Side-chain replacements in a nanobody against a hemerythrin domain

The target was a hemerythrin domain-containing protein from Microbispora, possibly one domain of the full protein: MIHRAMRNDLHRLRALAEDLDAGRRRADPARAAAVARYTEDVCAAIHHHHTSEDEVVWPVIERSAGAAVDLTDLSDDHSELDPLLARVRVTAQAFAGGGGAGDLAAALRMLSELIDEHIEEEECRIFPVIET

The starting nanobody was: QVQLQESGGGLVQPGGSLRLSCAASGSIFRVLMMGWYRQDPGKGRELVALILSPGRKFYAGSVKGRFTISRDNAKNTVYLEMSSLKPEDTAVYYCNADIQGPSGVVEMFWGQGTQVTVSS

Structure prediction before any mutation:
């Protein structure tokens, strides 16, 4: 549920940024600021989600499953997200300040690809443990 | 103050190879990512390749399989090995990095650019 909503928001934001970069859409300053705000909200949600997994969810699953599962690799994978989240925030601010959407679109593409891959890995690792 | 210094551009024939280098210097606590963009005159810059601090790499589809990005963490230096060069790879290549300074602030930096020309 959280993964689907988060992935859908990111994919919509990526598509919007790509349309802006290609000239298929236009954004006046007010809309550029709204795009940057929405981008920040999506980044914060992603950051909060993976922080909650590392600090709360993974420890609970490990305690419930005992020594049968080691989730350290999933926590380590989150370290790839932080640099991209920072880049998305920086490029969104530049866009809101009058820059082009190209850097933002590229950053969102990279983040979207990493998020899709990361969520798939988490679900493959976690669903078997929960179902048992 | 952080500076990015590119080198290694030049003129090469189609099918040839070049290696670009970019070194970050100055007040650096941590480099989060480094890489390369390129720009034709009168157009926006496009991503060519980036490498994240944990080592994850990204490439533009147009260069995947022909270009290789790598990093020397000890020197805060990124390299782009370009092979099978085509006339459409002709552009100014800009080093790009996200760098955290001693204050903890992360900023995005750009080099001055290095010209790559692929022509007979």
């Amino acid at each position: 549920m959280i993964h689907r909503a988060m992935r859908n928001d990111l994919h919509r934001l990526r598509a919007l940024a790509e349309d802006l970069d290609a000239g298929r859409r236009r954004a006046d300053p007010a809309r550029a600021a709204a795009v940057a705000r929405y981008t920040e909200d999506v980044c914060a949600a992603i950051h909060h989600h993976h922080t909650s997994e590392d600090e709360v969810v993974w420890p609970v699953i490990e305690r419930s499953a005992g020594a049968a599962v080691d989730l350290t690799d999933l926590s380590d994978d989150h370290s790839e997200l932080d640099p991209l989240l920072a880049r998305v925030r920086v490029t969104a601010q530049a866009f809101a300040g009058g820059g082009g959407a190209g850097d933002l679109a590229a950053a969102l593409r990279m983040l979207s690809e990493l998020i899709d891959e990361h969520i798939e890995e988490e679900e493959c690792r976690i669903f078997p443990v929960i179902e048992t | 103050q952080v500076q990015l210094q590119e080198s290694g551009g030049g003129l090469v024939q189609p099918g040839g190879s070049l290696r670009l280098s970019c070194a970050a210097s100055g007040s650096i606590f941590r480099v989060l990512m480094m890489g390369w963009y390129r720009q034709d005159p009168g157009k926006g810059r496009e991503l060519v390749a980036l490498i994240l601090s944990p080592g994850r790499k990204f490439y533009a589809g147009s260069v995947k399989g022909r270009f290789t990005i790598s990093r020397d963490n000890a020197k805060n230096t990124v390299y782009l090995e370009m092979s099978s060069l085509k006339p459409e790879d002709t552009a100014v290549y800009y080093c790009n990095a996200d760098i955290q300074g001693p204050s903890g602030v992360v900023e995005m930096f750009w080099g001055q650019g290095t010209q790559v020309t692929v022509s007979s």

The site lay on target helices, where nonpolar P83, L84, A106 and M110 sat among charged E80, R87 and E117. Numbering runs sequentially along each chain, not by an antibody convention. All structures and binding effects were computed rather than measured, and may be mistaken. Each design was made from the best so far, the baseline, and compared with it.

The first design carried M108L in CDR3, where methionine lay against target R87 and T91. It was expected to be a weaker binder and was set aside. Leucine kept R87 but exchanged T91 for V90, perhaps because its shorter, branched side chain lacked the same reach.

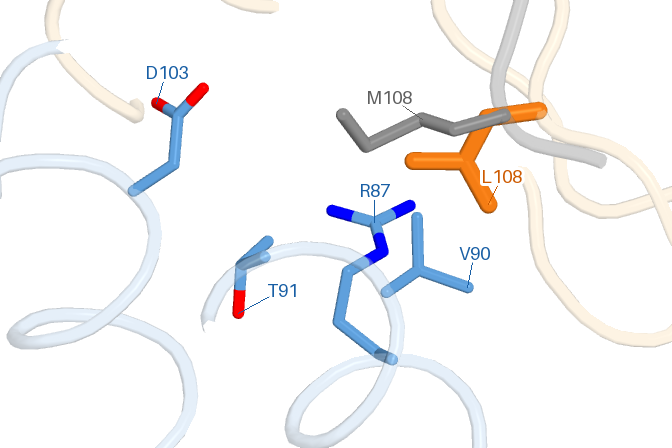
M108L near target R87, V90 and T91, with the old side chain gray, the new one orange and target residues blue. The close-ups each come from a single predicted structure, whose polar contacts are dashed; only those that persist from model to model count as bonds in the text.

F58R replaced a CDR2 ring that rested on target L84 and M110. This was predicted to destabilize the complex greatly, and no reliable placement of the nanobody emerged. A charged group probably suited this nonpolar patch poorly.

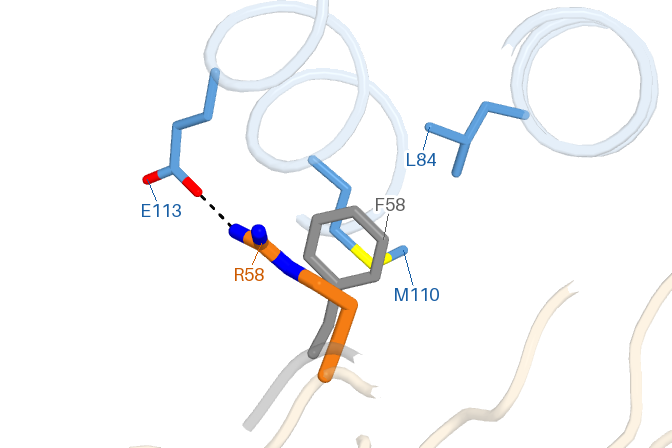
F58R with target L84, M110 and E113.

In CDR1, M33E changed a methionine that contacted target P83, L84 and R87. A much weaker binder was expected, with no dependable binding arrangement. Although glutamate can pair with arginine, burying its charge beside proline and leucine may have cost more than pairing could return.

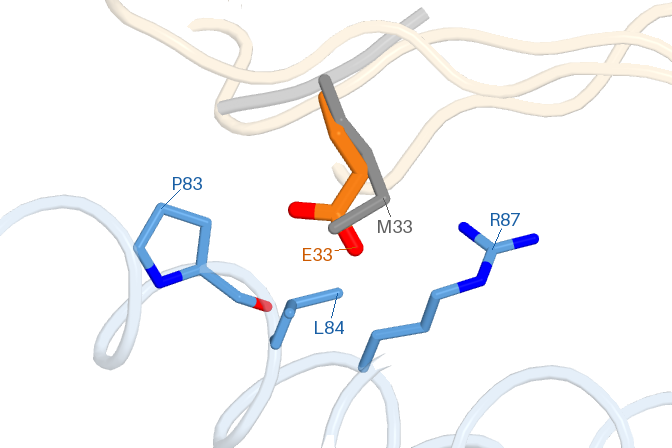
M33E with target P83, L84 and R87.

The next design combined P54V in CDR2, where proline met target E80, with M108L, at the contact with target R87 and T91. The pair was predicted to stabilize the complex and became the baseline. V54 lay against target S79 and L108 against V90, while binder L52 lost its contact with target L84. Since M108L alone had been unfavorable, the gain probably came from P54V or from the combination, perhaps through a less constrained CDR2 backbone.

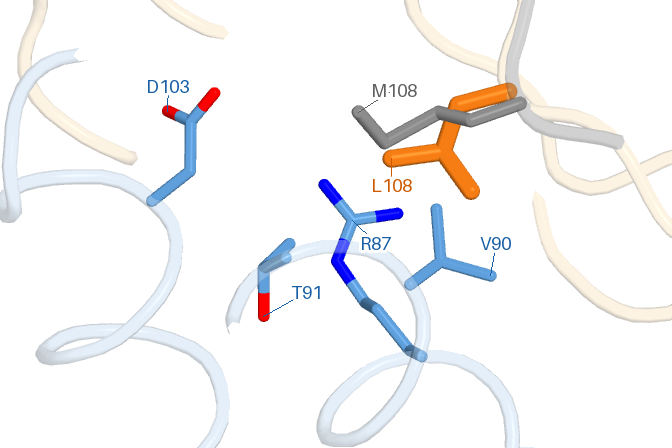
M108L, one of the paired replacements, with target R87, V90 and T91.

Y59L in CDR2 and V106A in CDR3 altered residues that only grazed target R109 and V90, respectively. Together they were predicted to be strongly destabilizing. The nanobody could not be placed with confidence, a result that such faint contacts did not explain.

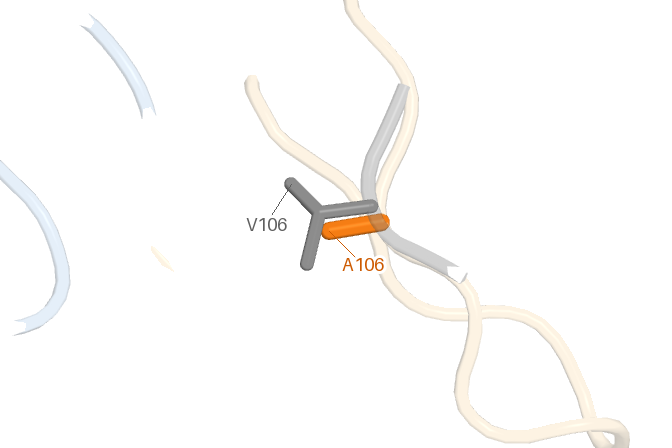
V106A, with the variant laid onto the earlier design's pose and no target residue close enough to draw.

L52P and V54W changed CDR2 residues lying against target E80 and S79, respectively. This design was expected to be a far weaker binder, and its position on the target was uncertain. Proline may have distorted the loop, or tryptophan crowded the helix; their effects could not be separated.

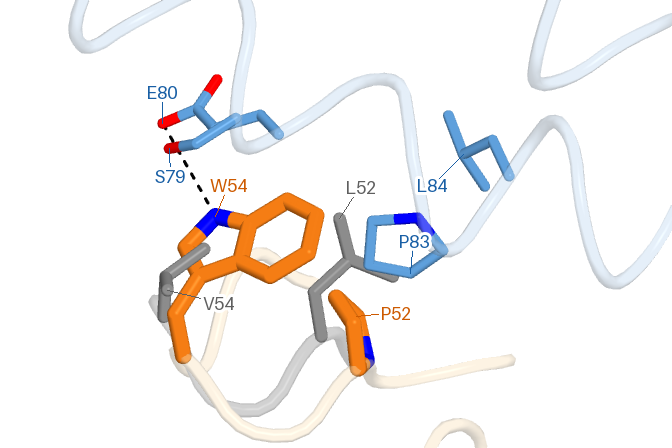
L52P and V54W with target S79, E80, P83 and L84.

F58G removed the ring from target L84 and M110, while Y59E replaced the tyrosine brushing target R109. The prediction was a large destabilization. The nanobody shifted, leaving both new residues in only marginal contact. Binder L32 and S53 gained contacts with target E80, but binder R56 lost its salt bridge there and V54 left target S79. Loss of the ring's nonpolar cover was a plausible cause, though Y59E may have contributed.

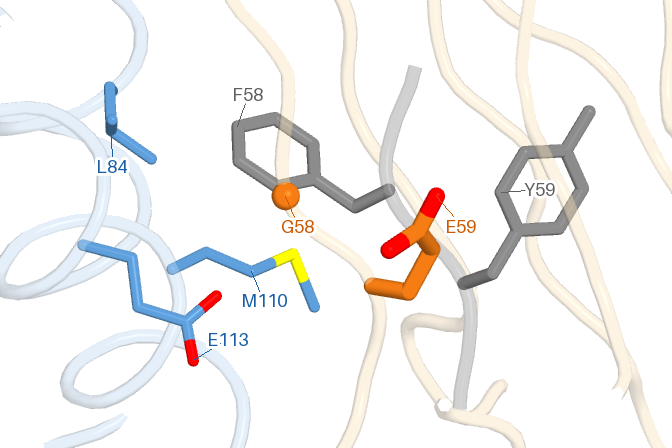
F58G and Y59E with target L84, M110 and E113.

L32G removed a CDR1 side chain that lightly touched target P83. The design was expected to be a much weaker binder and had no well-defined docking position. The small contact hardly accounted for this; leucine may have helped hold the loop's shape.

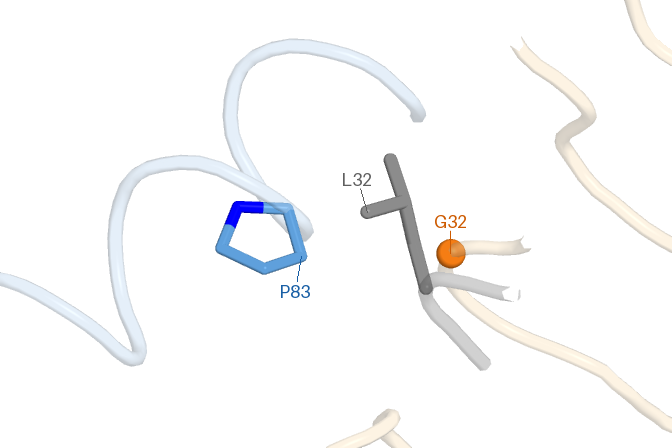
L32G with target P83.

L32Y put an aromatic ring in place of the same leucine beside target P83. It too was predicted to destabilize the complex severely, leaving the binding geometry unresolved. With both smaller and larger residues disfavored, the position seemed to depend on leucine's particular fit.

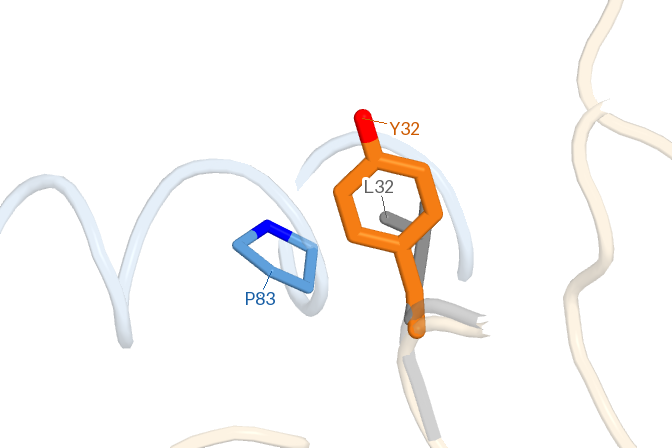
L32Y near target P83, with the variant laid onto the earlier design's pose.

D98L replaced a CDR3 aspartate that lay against target R87 and formed a salt bridge with it. The result was expected to be a stronger binder and became the baseline. Leucine gave up the salt bridge but contacted target A86, R87 and V90. Covering these small nonpolar residues, and probably the arginine's hydrocarbon stem, may have outweighed an ion pair that had to compete with water.

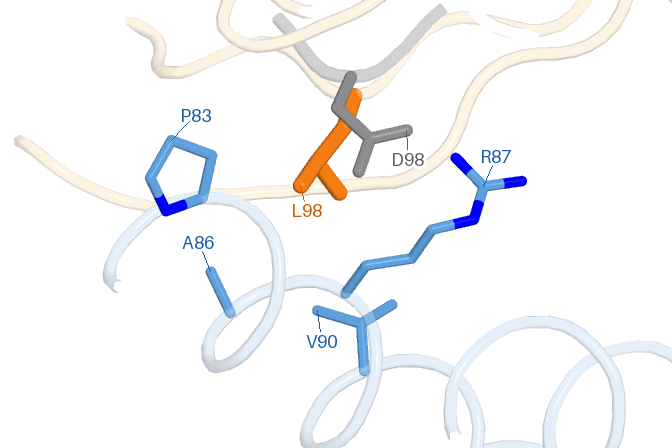
D98L with target P83, A86, R87 and V90.

Nearby in CDR3, N96E changed an asparagine hydrogen-bonded to target R87. The replacement was predicted to destabilize the complex. Glutamate did form a salt bridge with that arginine, but its extra length, or the cost of stripping water from its charge, may have exceeded the benefit.

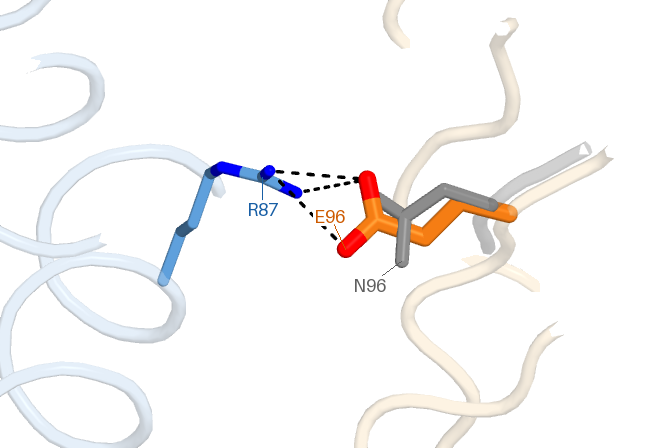
N96E with target R87.

V105I enlarged a CDR3 residue with no persistent target contact. Predicted stability was essentially unchanged, so the baseline stood. Isoleucine made no lasting contact either, presumably leaving its added carbon nothing to engage.

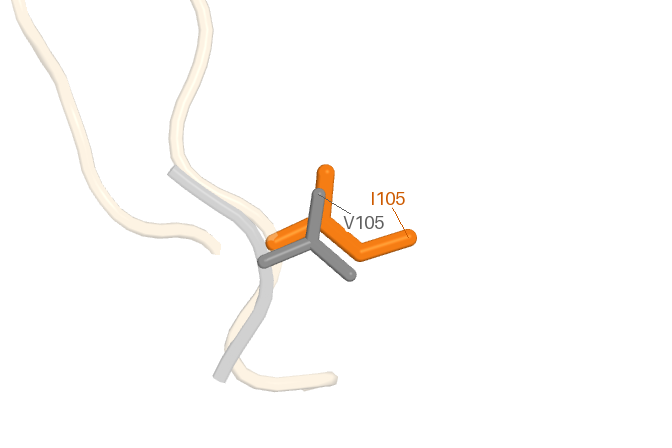
V105I, with no target residue close enough to draw.

S53N changed a CDR2 serine lacking steady target contact, and L98D restored aspartate where leucine covered target A86, R87 and V90. The design was expected to bind about as well as the baseline and was not adopted. N53 made no steady contact, while D98 recovered the salt bridge to R87. Either S53N compensated in a way the contacts did not show, or leucine's advantage was less firm than it had seemed.

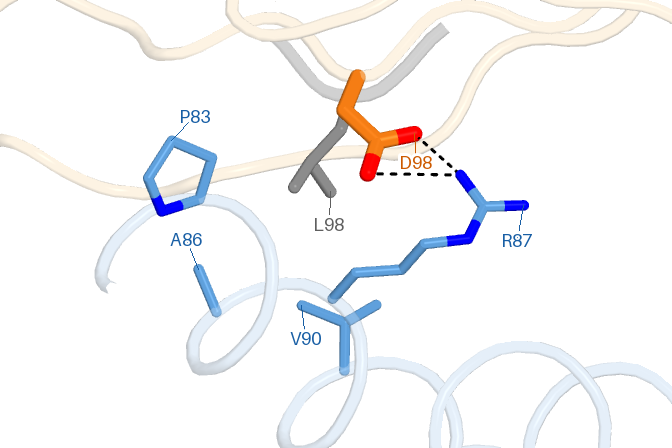
L98D, one of the paired replacements, with target P83, A86, R87 and V90.

V106S placed a polar residue where CDR3 skimmed target A86 and V90. No appreciable change in stability was predicted, and valine was kept. Serine skimmed the same residues, suggesting that this edge position contributed little directly.

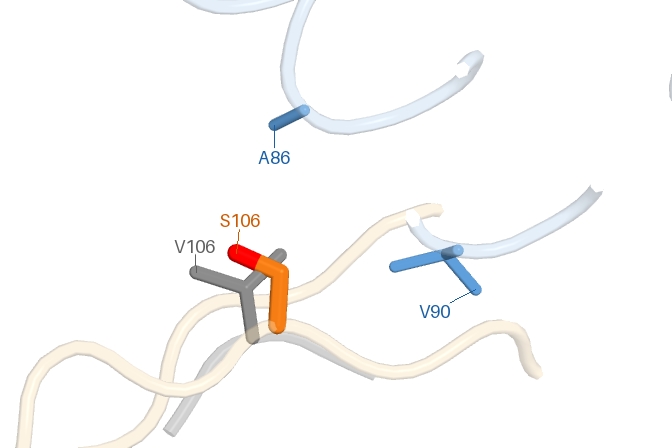
V106S with target A86 and V90.

L50E altered a CDR2 leucine against target R87 and M110, and L108Q the leucine against target V90. The pair was predicted neither to stabilize nor to destabilize the complex, and was not carried forward. E50 retained only M110, while Q108 kept V90 and hydrogen-bonded to R87. A loss at one position may have balanced a gain at the other.

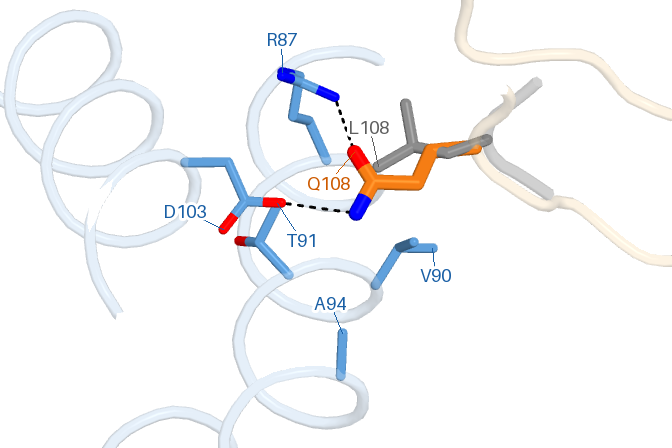
L108Q, one of the paired replacements, with target R87, V90 and T91.

V54Q replaced a valine by then only loosely touching target S79 and E80, and was combined with L108Q at the contact with target V90. A weaker binder was expected. Q54 hydrogen-bonded to the target S79 backbone and lay against E80, while Q108 kept V90 without bonding to R87. Binder Y37 and R56 also gained nonbonded contacts with target R87 and L114, respectively. These additions did not explain the decline, which could not be assigned to either replacement.

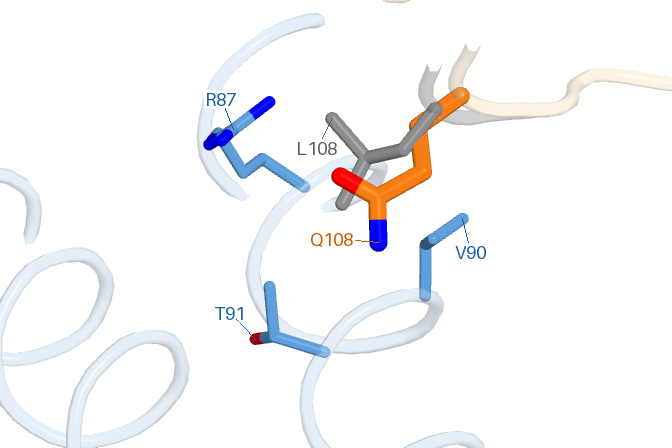
L108Q, here paired with V54Q, with target R87, V90 and T91.

The best design carried P54V, D98L and M108L. It was expected to be a much stronger binder than the starting nanobody, although confidence in its modelled interface was moderate.

Its sequence was: QVQLQESGGGLVQPGGSLRLSCAASGSIFRVLMMGWYRQDPGKGRELVALILSVGRKFYAGSVKGRFTISRDNAKNTVYLEMSSLKPEDTAVYYCNALIQGPSGVVELFWGQGTQVTVSS

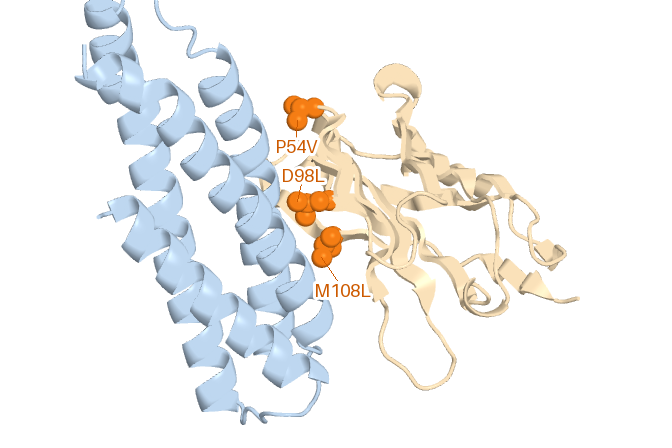
The final complex, with the target pale blue, the binder pale orange and side chains that differ from the start as orange spheres.

On this target, the predictions favored nonpolar cover over P83, L84 and M110. Binder M33 and F58 supplied it, supported by L47, L50 and L52, and a charge at 33 or 58 was strongly disfavored. Around target R87, they favored neutral hydrogen-bonding partners, binder Y37 and N96, with L98 extending over target A86 and V90, though aspartate at 98 was competitive alongside S53N. Binder R56 provided salt bridges to target E80 and E117.

The predictions also favored keeping binder L32 despite its slight contact, and using V54 with L108 rather than L108 alone. Binder positions 105 and 106 tolerated isoleucine and serine, respectively. Combinations that put proline at 52 with tryptophan at 54, or replaced Y59, fared poorly, without a single cause being isolated. An added salt bridge or hydrogen bond was not in itself enough to improve predicted binding.